# Antibody mutations against a Fusobacterium DUF3343 domain-containing protein

Target, a DUF3343 domain-containing protein from Fusobacterium: MVLEERFLVVSAESTHLVIKVEKTLQGENIECRIIPLPTEISANCGLAIKLDENYLEKVKEIIEKENLEVKISLVEKKGFKKNIINL

Starting antibody Fv, numbered sequentially along each chain: VH: EVQLVQSGAEVKKPGSSVKVSCKASGYTFSHYYISWVRQAPGQGLEWMGEILLFFGFAYYAQKFQGRVTITADESTSTAYMELSSLRSEDTAVYYCARINFGSYDGFQYWGQGTLVTVSS VL: NFMLTQPHSVSESPGKTVTISCTRSSGSVGSYFVQWYQQRPGSAPTTVIYRNDQRPSGVPDRFSGSIDSSSNSASLTISGLKTEDEADYYCQSDDHFNLVAVFGGGTKLTVL

Modelled complex:
């Protein structure tokens, strides 16, 4: 059986915005964690937020309501192969 | 059952390097951070750095930047901490600990510790 | 970076209650989770509190954690003290900007 790993990564233009997004999501009881910004998503150094894919629709609603300028990516790994999908 | 098993004690001379291993079992290795924390005799806990296993990112406390390297081998579920340019002040017990990748659960699982003694 | 300051030692009698403080030097203590670890001599630390006030499975409910924004501190409270509670206790928190973890200096709890 090939292990299948999937999660969301939320990124933004600035570190301060990433931290603001984290606090906003935590205030909505969305479990999330700051990680280093994966180079597969952006060449820039920085921070990003990892969260469960099941939160996708709720995160989209919060981002729109709060007018937050972020990018949402789906990260998946099947066996040793990683894919990044911009959402 | 989650377990973290570390390599055995080491005696080193000043100026040399040490590489401590931490073998994980019981869960999917790539979904966790492995952190390294040391404790000098009679002293408190000192965070050294950690590795995010999914992406292979390692990052370090400023004090150790340039001397510590943290790596992992997914095929053997093993993390490594290498500390170079050893000094007598580096004599300590070195622990690995596991953190959940997706949440702030703290260091829920700890290795048994590895004593590194640096003496002439 | 920031520092976490704990009293060096505390003592109390069996059956009583003790509180160990952990004061954050900069940034709001309420903005970042605080963990507490117990360490007995010769042993690895074990988690007694995470995310300010959560207990891992197997940790007795006489251990509790709290946050006080006015003093910018966290507290570990142990009620109904038992002699097996005699240990060193460490608080720990994170700096999300710099991706670092910080431990307090540790508190030696003596149960008389």
């Amino acid at each position: 059986m090939v292990l299948e790993e999937r999660f969301l990564v939320v990124s933004a233009e600035s570190t301060h915005l990433v931290i603001k997004v984290e606090k906003t999501l935590q205030g909505e009881n969305i479990e999330c964690r700051i990680i280093p910004l994966p180079t597969e998503i952006s060449a820039n150094c920085g921070l990003a937020i990892k969260l469960d894919e099941n939160y996708l629709e709720k995160v989209k609603e919060i981002i729109e309501k709060e007018n937050l300028e972020v990018k949402i990516s789906l990260v998946e790994k099947k066996g040793f192969k990683k894919n990044i999908i911009n959402l | 059952e989650v377990q973290l098993v570390q390599s055995g004690a080491e005696v080193k001379k000043p100026g040399s390097s040490v590489k401590v291993s931490c073998k994980a079992s019981g869960y999917t290795f790539s979904h966790y951070y492995i952190s390294w924390v040391r404790q000098a005799p009679g002293q408190g806990l000192e965070w050294m750095g950690e590795i995010l296993l999914f992406f292979g990112f390692a990052y370090y406390a400023q004090k150790f930047q340039g001397r510590v390297t943290i790596t992992a081998d997914e095929s053997t579920s093993t993390a490594y901490m290498e500390l170079s340019s050893l000094r007598s002040e580096d004599t300590a017990v070195y622990y690995c600990a596991r953190i959940n990748f997706g949440s702030y659960d703290g260091f829920q699982y700890w290795g048994q510790g590895t004593l590194v003694t640096v003496s002439s | 970076n920031f520092m976490l300051t704990q009293p060096h030692s505390v003592s109390e009698s069996p059956g009583k209650t003790v509180t160990i403080s952990c004061t954050r030097s900069s940034g709001s203590v309420g903005s970042y989770f605080v963990q507490w670890y117990q360490q007995r001599p010769g042993s690895a630390p074990t988690t007694v509190i995470y995310r300010n006030d959560q207990r891992p499975s197997g940790v007795p409910d006489r251990f509790s954690g709290s946050i006080d924004s006015s003093s910018n501190s966290a507290s570990l409270t142990i009620s109904g003290l038992k002699t097996e509670d005699e240990a060193d206790y460490y608080c720990q928190s994170d700096d999300h900007f710099n991706l670092v973890a910080v431990f307090g200096g540790g508190t030696k709890l003596t149960v008389l």

All structures and outcomes here come from computational predictions assessed at the interface, not from measurements.

## Heavy-chain CDR3

Q: Round 1 mutates heavy-chain F to S at position 101. The ring rests against target F7, I35 and K50. What happens?

A: The design ranks far worse, and F101 stays. No reliable pose emerges, which suggests that the starting interface depends on this ring's packing.

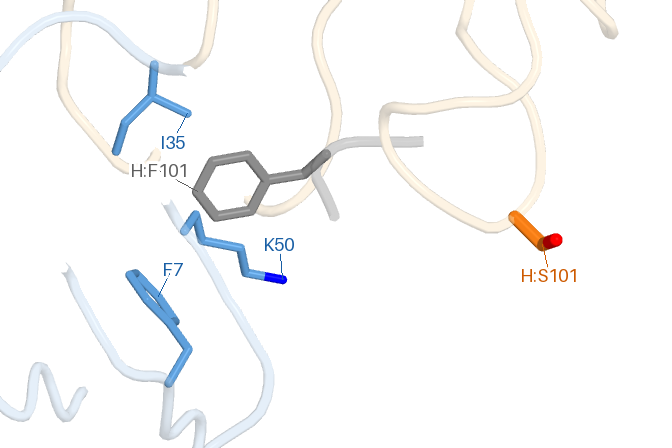
Heavy-chain F (gray) to S (orange) at position 101, laid onto the earlier pose, with target F7, I35 and K50 (blue). These views use one predicted model apiece and draw its polar contacts as dashes; some don't hold up in repeat predictions, and the text doesn't count them.

Q: Heavy-chain I99 only grazes target R33. How does I to L at position 99 fare in round 2?

A: It ranks about the same, leaving the baseline unchanged. Leucine also grazes R33, so this position probably contributes little directly.

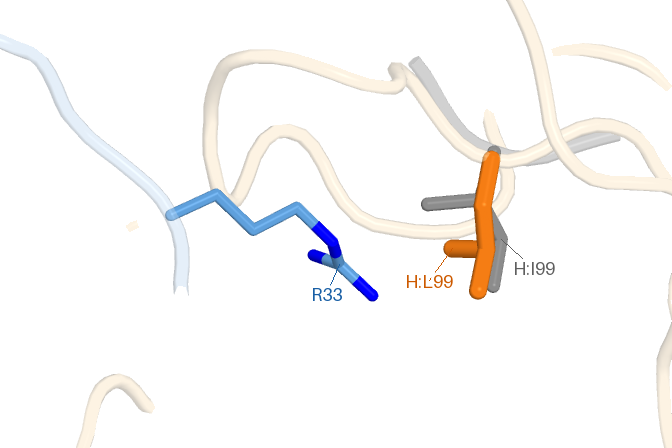
Heavy-chain I to L at position 99, beside target R33.

## Heavy-chain CDR2

Q: Round 3 makes heavy-chain F to D at position 54. F54 contacts target E5, F7, V75, K77 and K82. How does aspartate compare?

A: It ranks better and becomes the baseline. D54 still touches target F7 and forms a salt bridge with K50 and a backbone hydrogen bond to K77. Heavy-chain Y33 also gains a hydrogen bond to K50. Pairing with that lysine likely outweighs the lost packing.

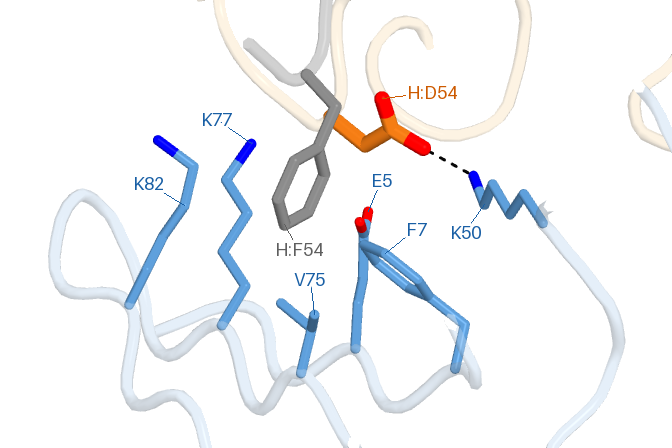
Heavy-chain F to D at position 54, among target F7, K50, K77 and K82.

Q: Heavy-chain D54 now engages target F7, K50 and K77. What does D to Q at position 54 do in round 4?

A: It ranks far worse, so D54 remains. The complex cannot be modelled with confidence. Glutamine is longer and neutral, and presumably cannot replace the salt bridge.

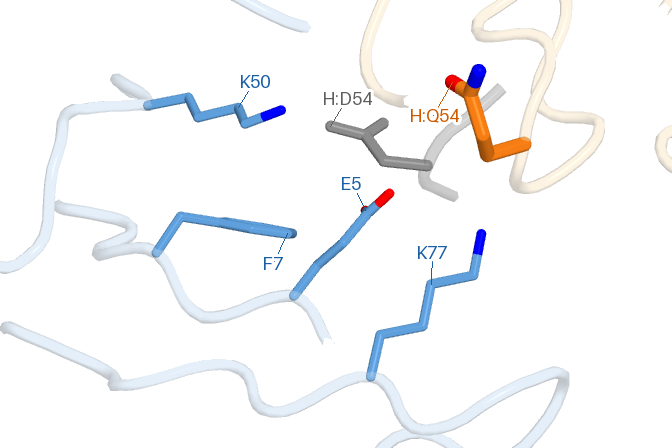
Heavy-chain D to Q at position 54, laid onto the earlier pose near target F7, K50 and K77.

Q: Heavy-chain F55 lies against target F7, V9, I35, P38 and K82. What follows from F to Y at position 55 in round 5?

A: The ranking hardly moves, and F55 stays. Tyrosine hydrogen-bonds to target E40 and keeps F7, P38 and K82, but leaves V9 and I35. The shared ring seems to do the main work.

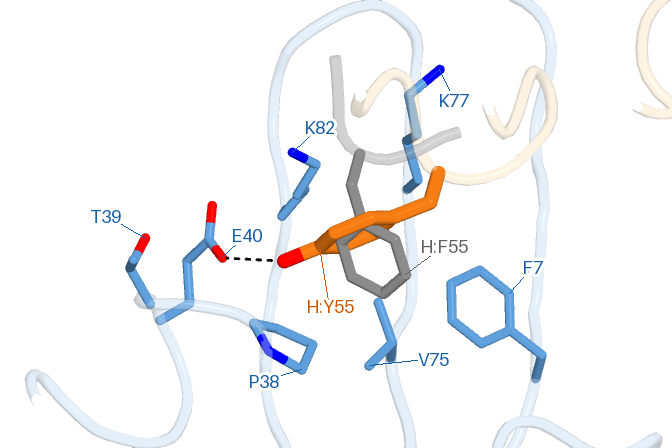
Heavy-chain F to Y at position 55, with target F7, P38, E40 and K82.

## Around target K50 and I35

Q: Round 6 applies heavy-chain F to S at position 101 to the baseline carrying D54. Here the ring touches target K50 and L51. What is the result?

A: The mutation is predicted to stabilize the complex greatly and is carried forward. S101 sits against target K50 and hydrogen-bonds to it. The only sequence difference from round 1 is D54: once aspartate holds the lysine, a small polar neighbor apparently suits it better than a ring.

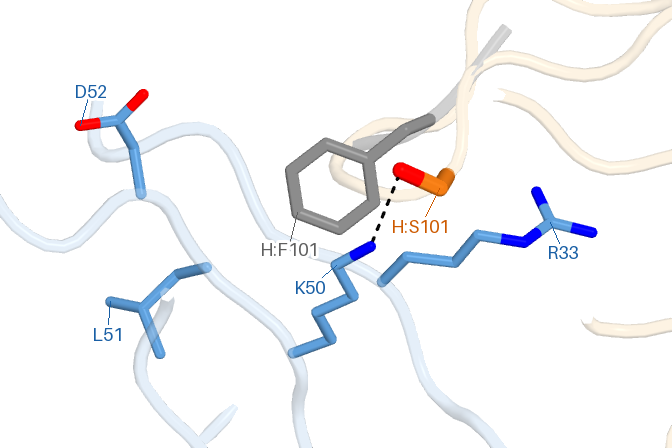
Heavy-chain F to S at position 101, near target K50 and L51.

Q: Heavy-chain L52 meets target I35 and P36. How does L to I at position 52 rank in round 7?

A: About level with the baseline, which keeps L52. Isoleucine reaches both residues too, suggesting that either shape fits this nonpolar patch.

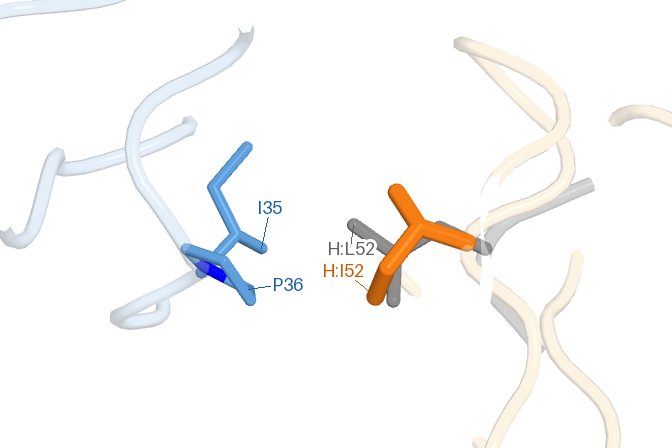
Heavy-chain L to I at position 52, against target I35 and P36.

Q: Heavy-chain S101 hydrogen-bonds to target K50. What comes of S to W at position 101 in round 8?

A: It is predicted to destabilize the complex strongly and is dropped. Tryptophan contacts target K50, L51 and D52 but loses the hydrogen bond. With heavy-chain D54 present, bulk seems a poor substitute for that bond.

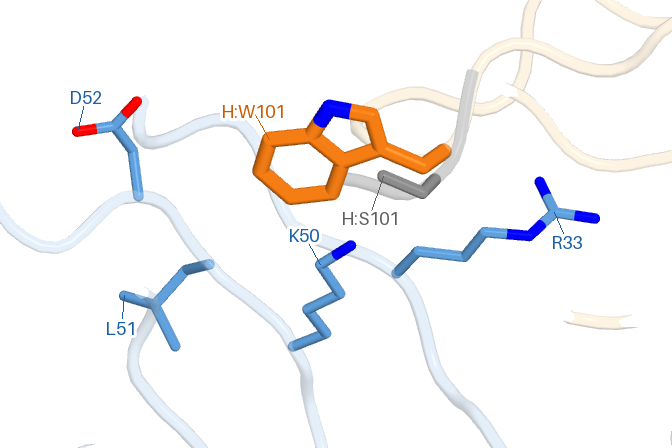
Heavy-chain S to W at position 101, with target K50, L51 and D52.

Q: Round 9 makes heavy-chain F to I at position 55, where the ring touches target F7, P38 and K82. How does it fare?

A: It ranks far worse, and F55 is retained. Isoleucine contacts target F7, I35 and P38 but holds K82 only through a backbone hydrogen bond, while heavy-chain F57 loses P38. Since tyrosine is tolerated, the site probably prefers a flat aromatic group.

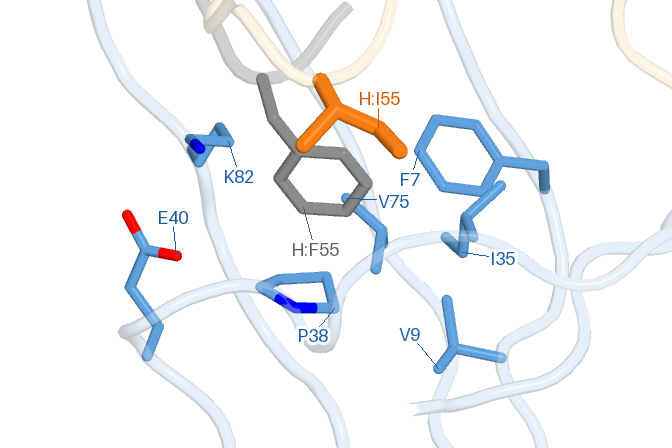
Heavy-chain F to I at position 55, among target F7, I35, P38 and K82.

## Heavy-chain CDR1 and light-chain CDR3

Q: Heavy-chain H31 leans on target E5. What does H to N at position 31 do in round 10?

A: Predicted stability changes little, and H31 stays. Asparagine only brushes E5, so that packing appears dispensable.

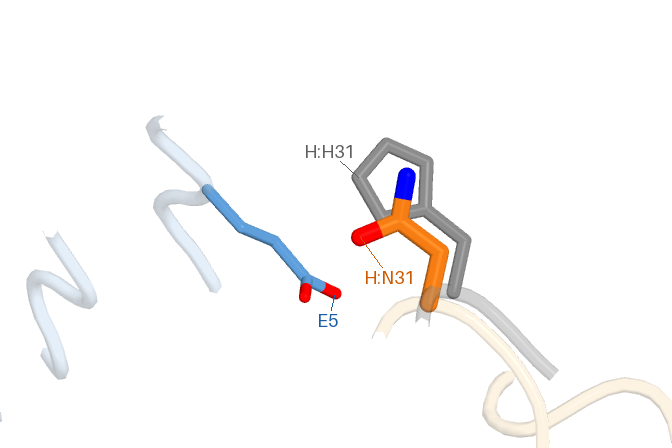
Heavy-chain H to N at position 31, beside target E5.

Q: Light-chain F97 rests on the target's helical residues T15 and I19. How does F to T at position 97 compare in round 11?

A: It ranks about the same and is not adopted. Threonine merely skims target T15, I19 and L47, implying that the ring adds little.

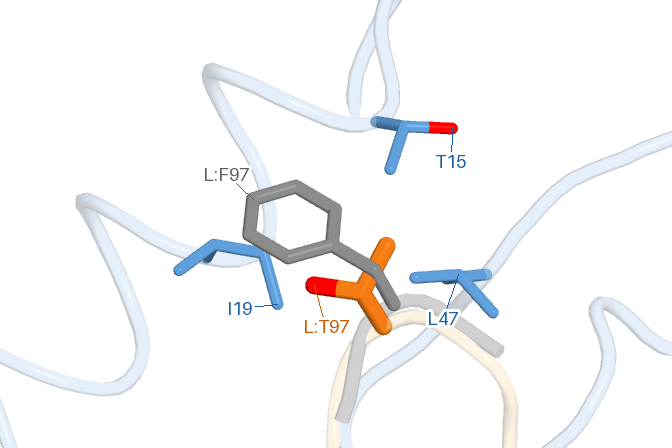
Light-chain F to T at position 97, with target T15, I19 and L47.

## The target's strands and adjoining loops

Q: Heavy-chain D54 touches target F7 and pairs with K50. What happens with D to E at position 54 in round 12?

A: The variant ranks far worse and is set aside. The antibody adopts a different pose, with E54 salt-bridging target R33 instead. The charge is unchanged, so the extra length is the likely problem.

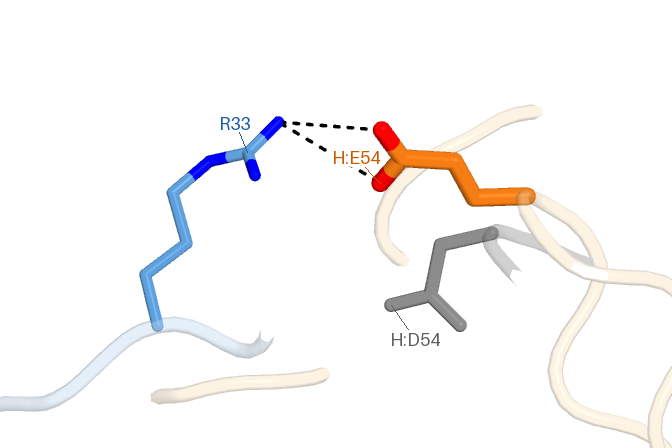
Heavy-chain D to E at position 54, near target R33, with the old binder laid onto the new pose.

Q: Heavy-chain F57 lies against target P36 and P38. What is the effect of F to S at position 57 in round 13?

A: A large destabilization is predicted, so F57 remains. Serine makes no consistent target contact. Aromatic faces stack well on prolines, and losing that packing probably explains the drop.

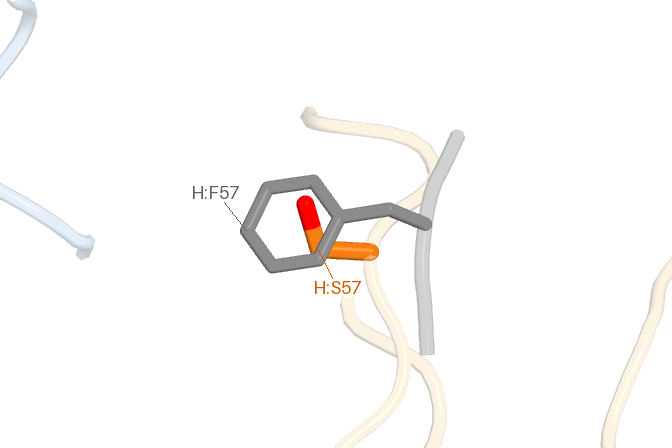
Heavy-chain F to S at position 57, with the old binder laid onto the new pose.

Q: Heavy-chain G102 shares a backbone-to-backbone hydrogen bond with target C32. How does G to Y at position 102 rank in round 14?

A: It ranks better and joins the baseline. Tyrosine keeps that bond, adds one to target E5, and settles against F7, K50, L51 and D52. Heavy-chain H31 also gains a hydrogen bond to the backbone of target E4. The ring plausibly fills space that glycine leaves empty.

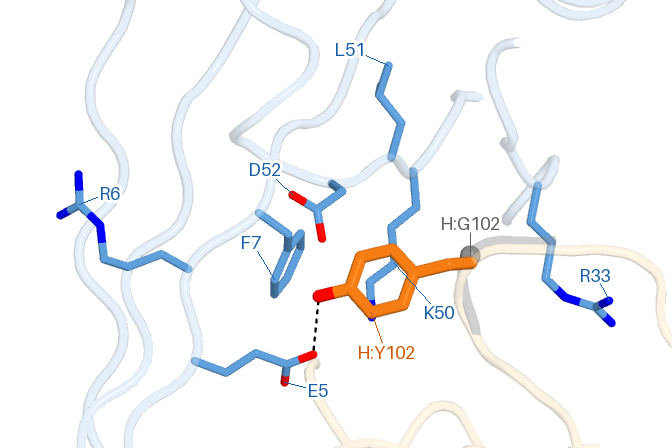
Heavy-chain G to Y at position 102, among target E5, F7, K50, L51 and D52.

## Light-chain CDR3 and heavy-chain CDR2

Q: Light-chain F97 now contacts target T15. What does F to Y at position 97 bring in round 15?

A: The ranking is essentially unchanged, and F97 stays. Tyrosine also touches T15, with no evident partner for its hydroxyl.

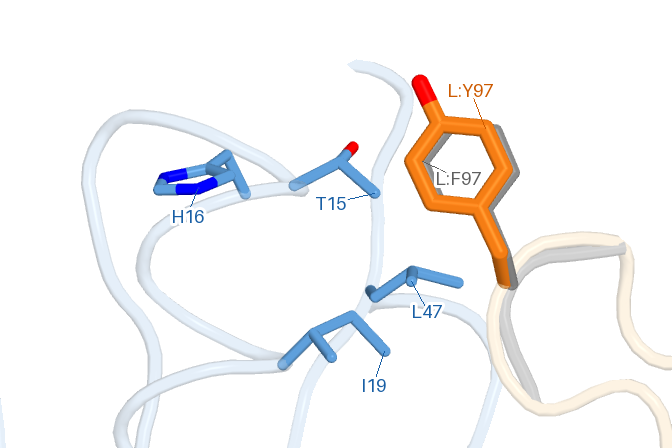
Light-chain F to Y at position 97, near target T15 and I19.

Q: Round 16 applies heavy-chain D to E at position 54 with Y102 present. D54 touches target F7, pairs with K50 and sits near the like-charged E5. What results?

A: The design ranks worse, so D54 is kept. Glutamate preserves those interactions this time, but heavy-chain T28, L53 and E74 lose their respective contacts with target L3, K77 and F80. Accommodating the longer side chain may shift the surrounding interface.

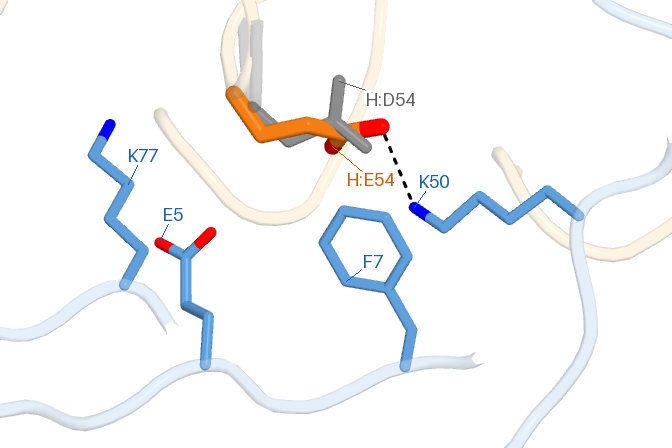
Heavy-chain D to E at position 54, with target E5, F7, K50 and K77.

## What the target wants from a binder

The best design ranks far better than the start and has a confidently predicted interface. It carries heavy-chain F to D at position 54, F to S at position 101 and G to Y at position 102.

Its sequence: VH: EVQLVQSGAEVKKPGSSVKVSCKASGYTFSHYYISWVRQAPGQGLEWMGEILLDFGFAYYAQKFQGRVTITADESTSTAYMELSSLRSEDTAVYYCARINSYSYDGFQYWGQGTLVTVSS VL: NFMLTQPHSVSESPGKTVTISCTRSSGSVGSYFVQWYQQRPGSAPTTVIYRNDQRPSGVPDRFSGSIDSSSNSASLTISGLKTEDEADYYCQSDDHFNLVAVFGGGTKLTVL

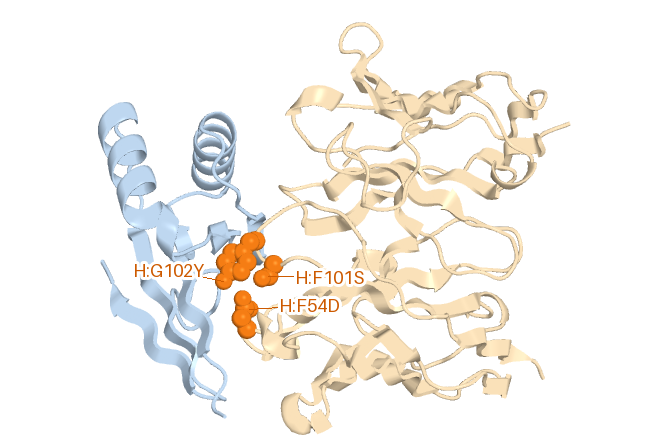
The whole final complex, with the target pale blue, the binder pale orange and the mutated side chains as orange spheres.

The predictions favor surrounding target K50 with heavy-chain residues: a short acid at 54, a small hydrogen-bonding side chain at 101 once that acid is present, and tyrosine at 102. They also favor aromatic rings at heavy-chain 55, against target F7 and P38, and at 57, against P36 and P38. Heavy-chain 31, 52 and 99 and light-chain 97 tolerate the mutations tried.

On the heavy chain, the predictions argue against glutamine or glutamate at 54, removing the rings at 55 or 57, and a bulky residue at 101 alongside D54. Positions 54 and 101 are best chosen together, because serine at 101 ranks far worse while 54 is still phenylalanine.